A phenylalanine on one of the target's helices, surrounded by other aromatic side chains, is the most distinctive residue of this site. The target is an alpha-ribazole phosphatase family protein from a Bacteroidales bacterium, and the binder was a 65-residue minibinder. All structures and binding outcomes here were computed, not measured.

Target sequence: MDEFLCLVRHTRTAMSEGICYGQTDTDVADTFCSEYPAVVSQLEGMEFDLVYSSPLKRCLRLAELFSNNVLPDSRLLEVNFGHWEGVRWDDIFGSPDGKKWFSDYISMRCPGGESFIDLQQRAWSFLQDISGKGKRILAVTHAGLMRAMLVRLGLEEADTVFGKKIPFGGVVMLEKTPGGYICQTKLEPR

Starting binder sequence: VDEKYLKKAKKDIFGDDFDPDDEYNMLYAFKRFIEALMKLSGLSYDEFTAEEFSEARSELLSYVR

This is the structural model for those sequences.
């Protein structure tokens, strides 16, 4: 019997514009109450056997709308930007280390942090662990992790997936079939 | 970087729908912009100074905001 995995990106954050904040535990913006109804509407009529979430506040607040028993899972965290957490992107890209990282931000780890490949590995670990645990699973997570999962599943390509938008509150619906995963949601190009 | 190349690079990505609220999408936008600048200017990636790299990013941000 086929399993459904619904991925949702958290809503807008309270973080100042231009700050790198991957795993920095910034909370939702004061617009949360005007944003979450659109997410609820996209998922209308769905009941979830399990609701997983990144342990960060911005994901938990959204996930708690769908279950009284949210399952936090650190494999759903955004990329760890390491030493760049809380640093302005202007300063990162104005530095030799930032320029070097940018030349291959798929394969290279941020200083003291993760690469996009590391994200794919922990996304795969999560997918293996939830297999067979429920027919309809919700996971509230981050845009980087969602991209990493799609690439690891062969549904997107690493060199182009960054050009496809995953907006705040964006939903990606995955179906696990005997032949593998199918994405039921069309990502917009560029 | 010569301003004529900055203008042409912006035109090269004109019409693309980048999301400034999606940091990964913005990495892609900036990669596209740098690739356009390299092609137009004849410079390799390593020939950009840190200052030129920062200037290019600022120019891209002014376009997509």
């Amino acid at each position: 019997m086929d399993e459904f995995l619904c991925l949702v990106r958290h809503t807008r954050t309270a973080m100042s514009e231009g700050i790198c904040y991957g795993q920095t535990d910034t909370d939702v913006a004061d617009t949360f109450c005007s944003e979450y109804p659109a997410v609820v509407s996209q998922l209308e009529g769905m009941e979830f056997d399990l609701v997983y979430s990144s342990p960060l506040k911005r994901c938990l607040r959204l996930a708690e709308l769908f279950s009284n028993n949210v399952l936090p899972d650190s494999r759903l965290l955004e990329v760890n930007f390491g030493h760049w957490e809380g640093v302005r992107w202007d300063d990162i890209f104005g530095s030799p280390d930032g320029k070097k990282w940018f030349s291959d931000y798929i394969s290279m780890r941020c200083p003291g942090g993760e690469s996009f490949i590391d994200l794919q590995q922990r996304a795969w670990s999560f997918l293996q662990d939830i297999s067979g645990k429920g027919k309809r699973i919700l996971a509230v997570t981050h845009a980087g992790l969602m991209r990493a999962m799609l690439v690891r599943l062969g549904l997107e390509e690493a060199d182009t997936v960054f050009g496809k938008k995953i907006p705040f509150g964006g939903v990606v619906m995955l179906e696990k079939t005997p032949g593998g995963y199918i994405c039921q949601t069309k990502l917009e190009p560029r | 970087v010569d301003e004529k190349y900055l203008k042409k690079a912006k035109k090269d990505i004109f019409g693309d729908d980048f999301d400034p609220d999606d940091e990964y999408n913005m990495l892609y936008a900036f990669k596209r912009f740098i690739e356009a600048l390299m092609k137009l200017s004849g410079l390799s990636y390593d020939e950009f100074t840190a200052e030129e790299f920062s200037e290019a990013r600022s120019e891209l941000l002014s376009y997509v905001r």

That phenylalanine is target F102. In the starting model, binder helices 2 and 3 covered it and nearby F93, while an acidic binder loop faced target R12, R147 and K165. Every substitution below is in the binder, and each variant was compared with the template, meaning the best design up to that point.

## Variant 1: N25Q/F30L

In the computational screen, N25Q/F30L was predicted to weaken binding greatly. Both positions lie in helix 2. N25 had hydrogen-bonded to the backbone of target F162 and G163, and F30 had rested against target F93 and F102. The variant could not be placed reliably, so its contacts are unknown. Glutamine's extra methylene may have spoiled the backbone bonding, but the pair was not separated here.

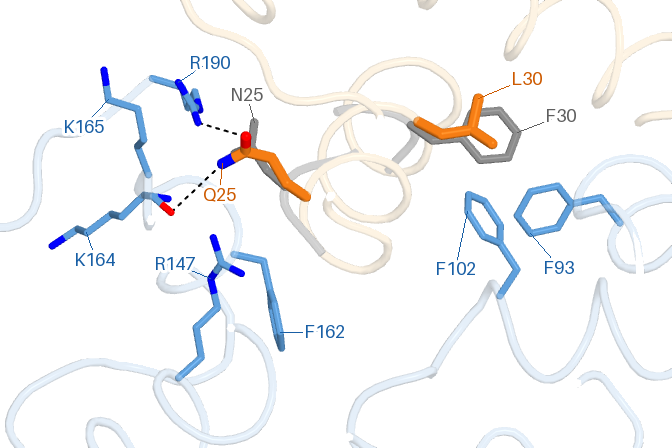
N25Q/F30L near target F93, F102 and F162, with old side chains in gray, new ones in orange and target residues in blue. The close-ups each come from a single predicted structure, whose polar contacts are dashed; the discussion ignores those that don't recur across predictions.

## Variant 2: D17G/N25Q/F30L/L40I

With D17G/N25Q/F30L/L40I, predicted binding came out far weaker than for the template. Again there was no dependable model of the complex. Glycine removed the loop carboxylate that paired with target K165, while L40, in helix 2, had made no consistent target contact. Neither addition rescued the previous pair.

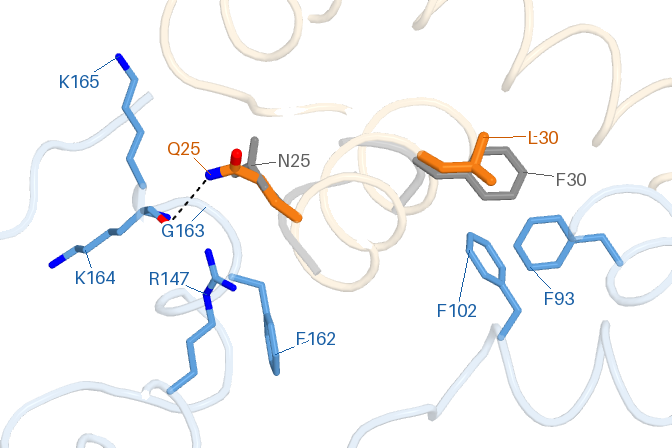
N25Q/F30L with target F93, F102, F162 and G163.

## Variant 3: K31E/F53E

Once K31E/F53E was introduced, the design became a much weaker binder in the predictions. K31 in helix 2 had lain against target F102 and Y105, and F53 in helix 3 against target F93, K99 and F102. No trustworthy pose emerged. Burying carboxylates against aromatic rings means stripping away their water for little return, which could have hurt at either position.

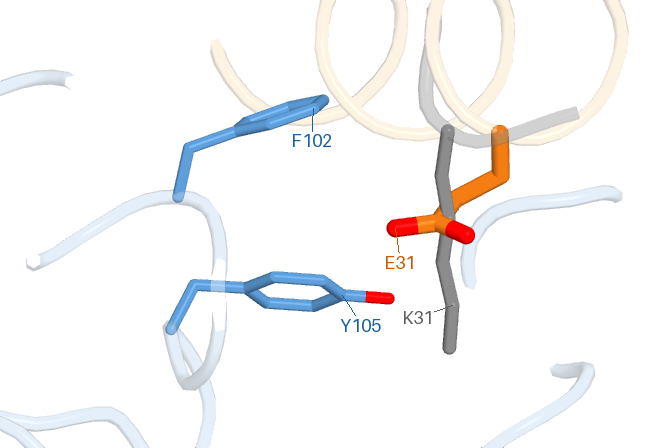
K31E beside target F102 and Y105.

## Variant 4: D17E/Y24R/Y45D/R57Q

With the binder carrying D17E/Y24R/Y45D/R57Q, the complex was expected to be far less stable. Its geometry was uncertain, and no single cause can be assigned. Y24R put a positive charge where a ring had packed against target G144, R147 and F162. Y45D removed a loop ring from target K99, F102 and S103. R57Q gave up a salt bridge to target D90, and D17E lengthened the partner of target K165.

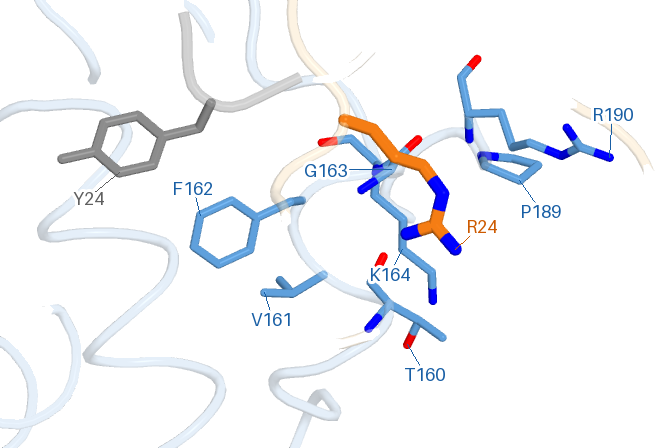
Y24R, with the variant laid onto the earlier design's pose, near target V161, F162 and G163.

## Variant 5: D22W/R57I

The D22W/R57I mutant was predicted to bind much less avidly than the template. Loop residue D22 had formed a salt bridge with target R147 and a hydrogen bond to the backbone of target I166. R57, in helix 3, had lain along target W89 and F93 while pairing with D90. Losing two charge pairs and forcing an indole into a polar spot plausibly explains why no convincing pose was found.

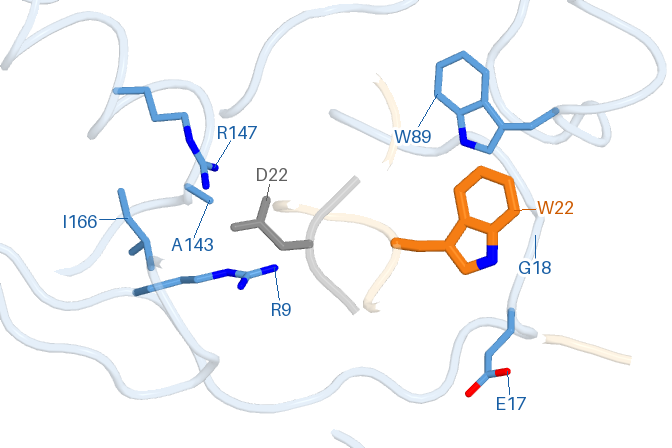
D22W among target R9, R147 and I166.

## Variant 6: D21E/F53Y

When D21E/F53Y was assessed, its computed binding was far weaker than the template's. The loop's D21 had touched target R9, R12 and F168, while F53 had sat against the aromatic patch. Without a reliable pose, I can only infer that an extra methylene or hydroxyl was hard to accommodate. Chemically conservative substitutions can still misfit.

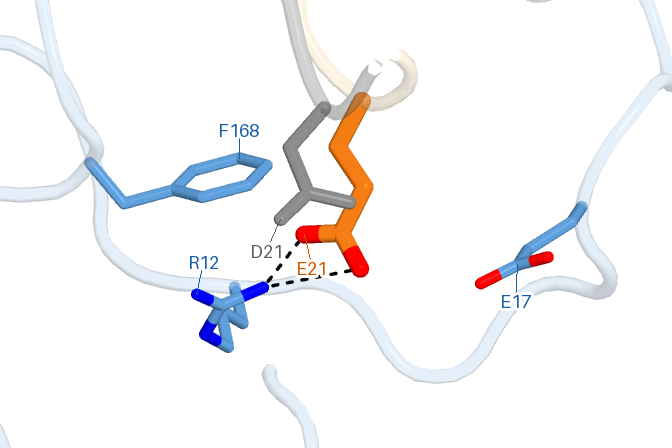
D21E with target R12, E17 and F168.

## Variant 7: Y24W/F53L

The screen predicted that Y24W/F53L would weaken binding. In helix 2, W24 kept the hydrogen bond to target E78 and reached further, to target V79, F81 and A143. However, L53 touched only target K99, having lost F93 and F102, and binder Y45 lost its hydrogen bonds to K99. The thinner packing around helix 3 may have outweighed the larger ring's new contacts.

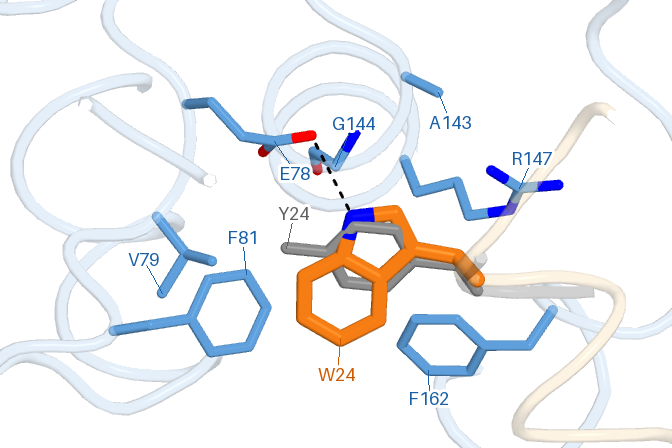
Y24W among target E78, V79, F81, G144 and F162.

## Variant 8: Y24W/F53L/S54A/R57Y

With Y24W/F53L/S54A/R57Y, modelled binding came out stronger than for the template. W24 packed against target V79, F81, F116, G144 and F162, and L53 again reached only K99. In helix 3, A54 met target D90, where serine had made no lasting contact. Y57 traded arginine's salt bridge for ring packing on target W89, D90 and F93.

Only S54A/R57Y distinguished this from variant 7, so those two together reversed the outcome, perhaps because tyrosine covered aromatic surface that leucine had left open. All four substitutions entered the template.

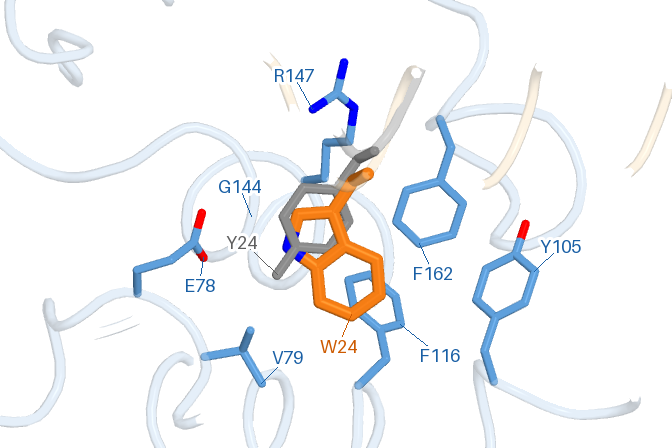
Y24W with target V79, F116, G144 and F162.

## Variant 9: P20L/E23Q

Once P20L/E23Q was introduced, the binder was predicted to be neither tighter nor weaker. Loop residue P20 had only grazed target E17, and leucine found no regular partner. In helix 2, Q23 kept its contacts with target Y21, added a hydrogen bond to W89 and removed a negative charge near target E78. Binder D17 lost its salt bridge to target K165, possibly offsetting those gains. The template was unchanged.

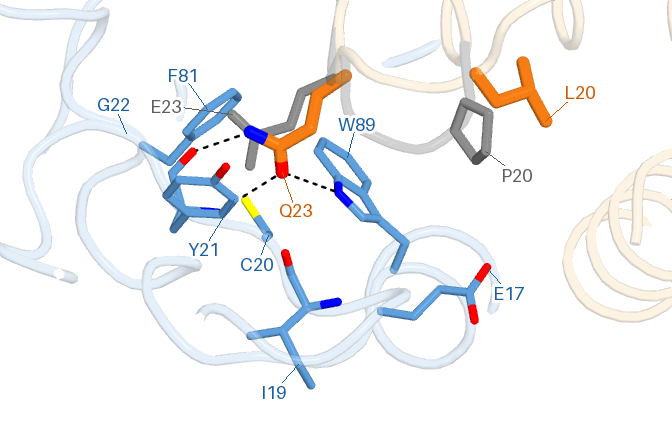
P20L/E23Q near target E17, Y21 and W89.

## Variant 10: N25P/L27N

With N25P/L27N in the binder, the complex was expected to be much less stable. No credible pose was obtained, and either substitution could be responsible. Proline cannot make N25's hydrogen bond to the backbone of target F162 and may distort helix 2. L27N put a polar amide where leucine had nestled among target W89, F93, W101, F102 and Y105.

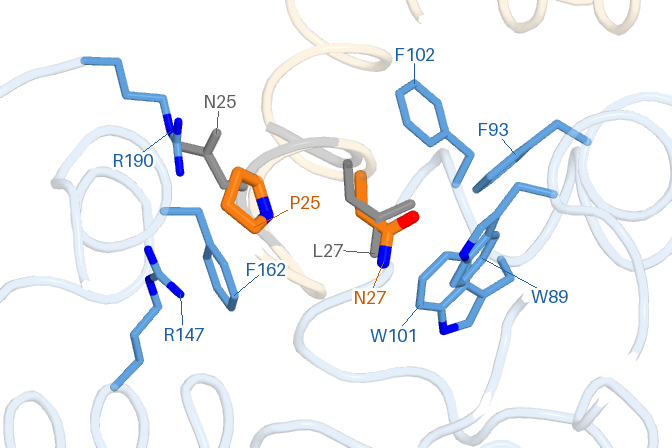
N25P/L27N with target W89, F93, W101, F102 and F162.

## Variant 11: D22Q/N25Y

The D22Q/N25Y mutant was predicted to bind far less avidly than the template. Q22 replaced the salt bridge to target R147 with a hydrogen bond and also touched target K165 and I166. Y25 lay against target G163 and R190 but lost the bond to the F162 backbone. The added packing apparently could not replace these specific polar interactions.

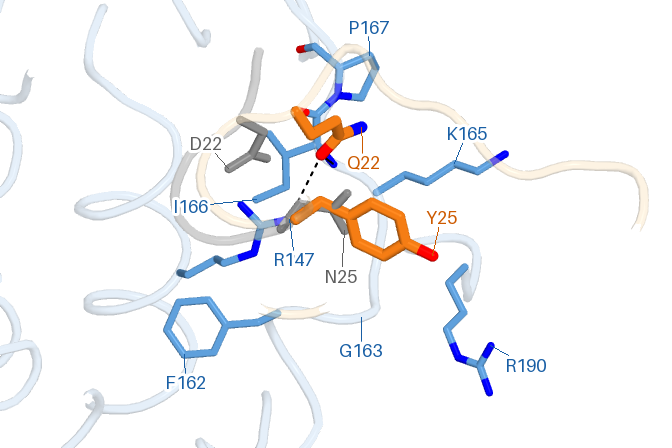
D22Q/N25Y near target R147, G163, I166 and R190.

## Variant 12: E23Q/F30L

Assessed against the target, E23Q/F30L had stronger computed binding than the template. Q23 again hydrogen-bonded to target W89 and relieved the like-charge approach to E78, while L30 kept phenylalanine's contacts with target F93 and F102. The acidic loop also shifted, with binder D22 pairing with target R9 instead of R147.

E23Q had been neutral alongside P20L, so neither substitution earns sole credit. Both were carried forward. Leucine's acceptability here also cast suspicion on N25Q in variants 1 and 2, although the template had changed since.

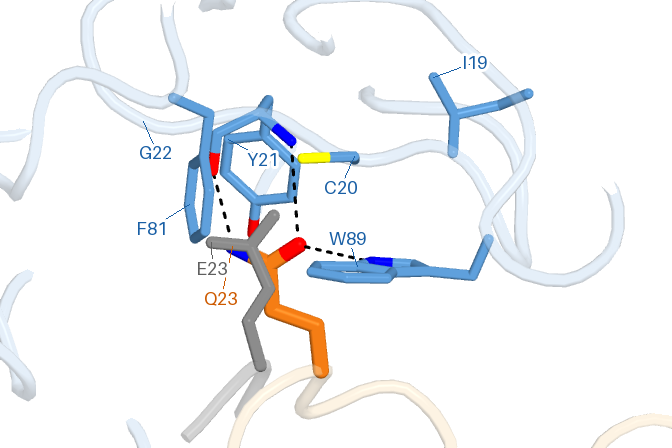
E23Q beside target Y21, F81 and W89.

## Variant 13: L27I/S58R

In the screen, L27I/S58R was predicted to strengthen binding. Leucine had been touching target W89, F93 and W101, whereas the branched isoleucine contacted W89, W101, F102 and Y105. In helix 3, S58 had only brushed target D90, and arginine formed a salt bridge with it, restoring the kind of pairing given up with R57Y. Either could have contributed, and both joined the template.

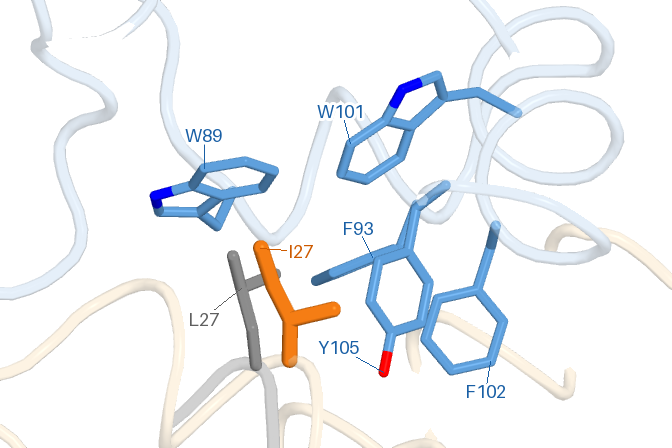
L27I among target W89, F93, W101, F102 and Y105.

## Variant 14: K10L/N25Q

With K10L/N25Q, predicted binding came out weaker than for the template. Position 10, in helix 1, stayed clear of the target with either residue. Q25 left the backbone of target F162 and hydrogen-bonded to target R190 instead. This suggests that asparagine's shorter reach suited the site, although an indirect effect of K10L cannot be excluded.

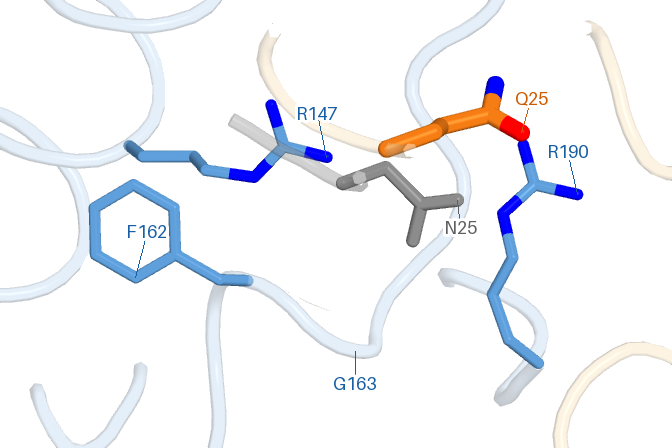
N25Q near target F162, G163 and R190.

## Variant 15: D46E/A50P

Once D46E/A50P was introduced, predicted binding was essentially unchanged. Loop position 46 only skimmed target K99 with either acid. In helix 3, P50 kept alanine's contacts with target G94, S95 and K99 and added P96, with no evident benefit. The template stayed as it was.

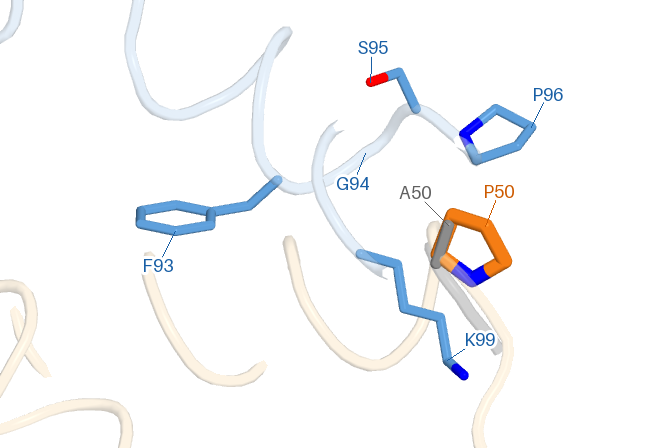
A50P against target G94, S95, P96 and K99.

## Variant 16: P20I/A50P

With the binder carrying P20I/A50P, the complex was expected to be less stable. P50 made the same contacts as in variant 15, I20 touched target E17, and binder D17 lost its packing on target K165. The comparison points toward P20I, perhaps through altered loop shape, but the contacts do not clearly explain the drop.

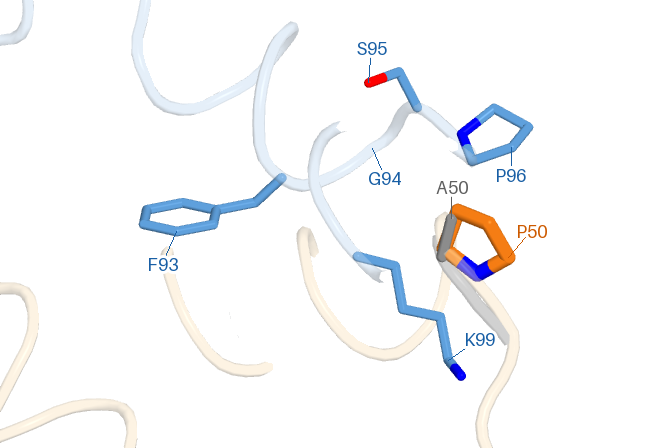
A50P with target F93, G94, S95, P96 and K99.

## What the predictions favor

The best design was variant 13, which carried E23Q/Y24W/L27I/F30L/F53L/S54A/R57Y/S58R. It had a confidently modelled interface and far better predicted binding than the starting binder.

Final binder sequence: VDEKYLKKAKKDIFGDDFDPDDQWNMIYALKRFIEALMKLSGLSYDEFTAEELAEAYRELLSYVR

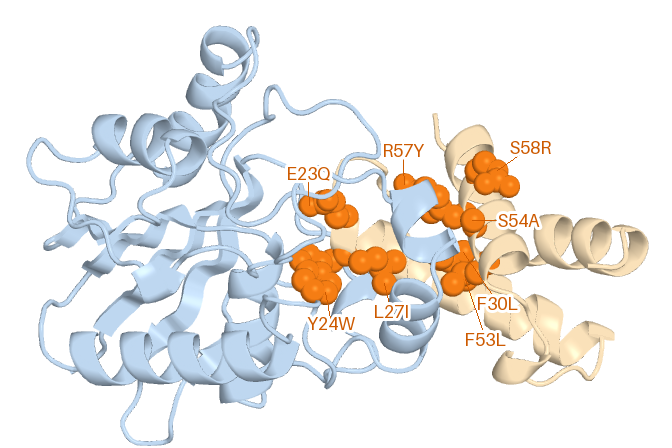
The whole final complex, with the target in pale blue, the binder in pale orange and side chains that differ from the start as orange spheres.

The predictions favored nonpolar cover for target W89, F93, W101, F102 and Y105. Binder I27, L30 and L53 supplied aliphatic packing, supported by K31 and the rings of Y45 and Y57. Binder W24 filled the neighboring site at target V79, F81 and F162, although W24 and L53 came out ahead only alongside S54A/R57Y.

Around that core, the models favored well-matched polar groups. Binder aspartates 17, 21 and 22 faced target K165, R12 and R147, neutral Q23 bonded to target W89, N25 reached the target F162 backbone, and R58 paired with target D90.

Since substitutions always came in groups, the cautions are inferences. The predictions argue against acids or small polar side chains on the aromatic patch, against replacing binder D21 or D22, and especially against changing N25, where every variant with glutamine, proline or tyrosine fared worse.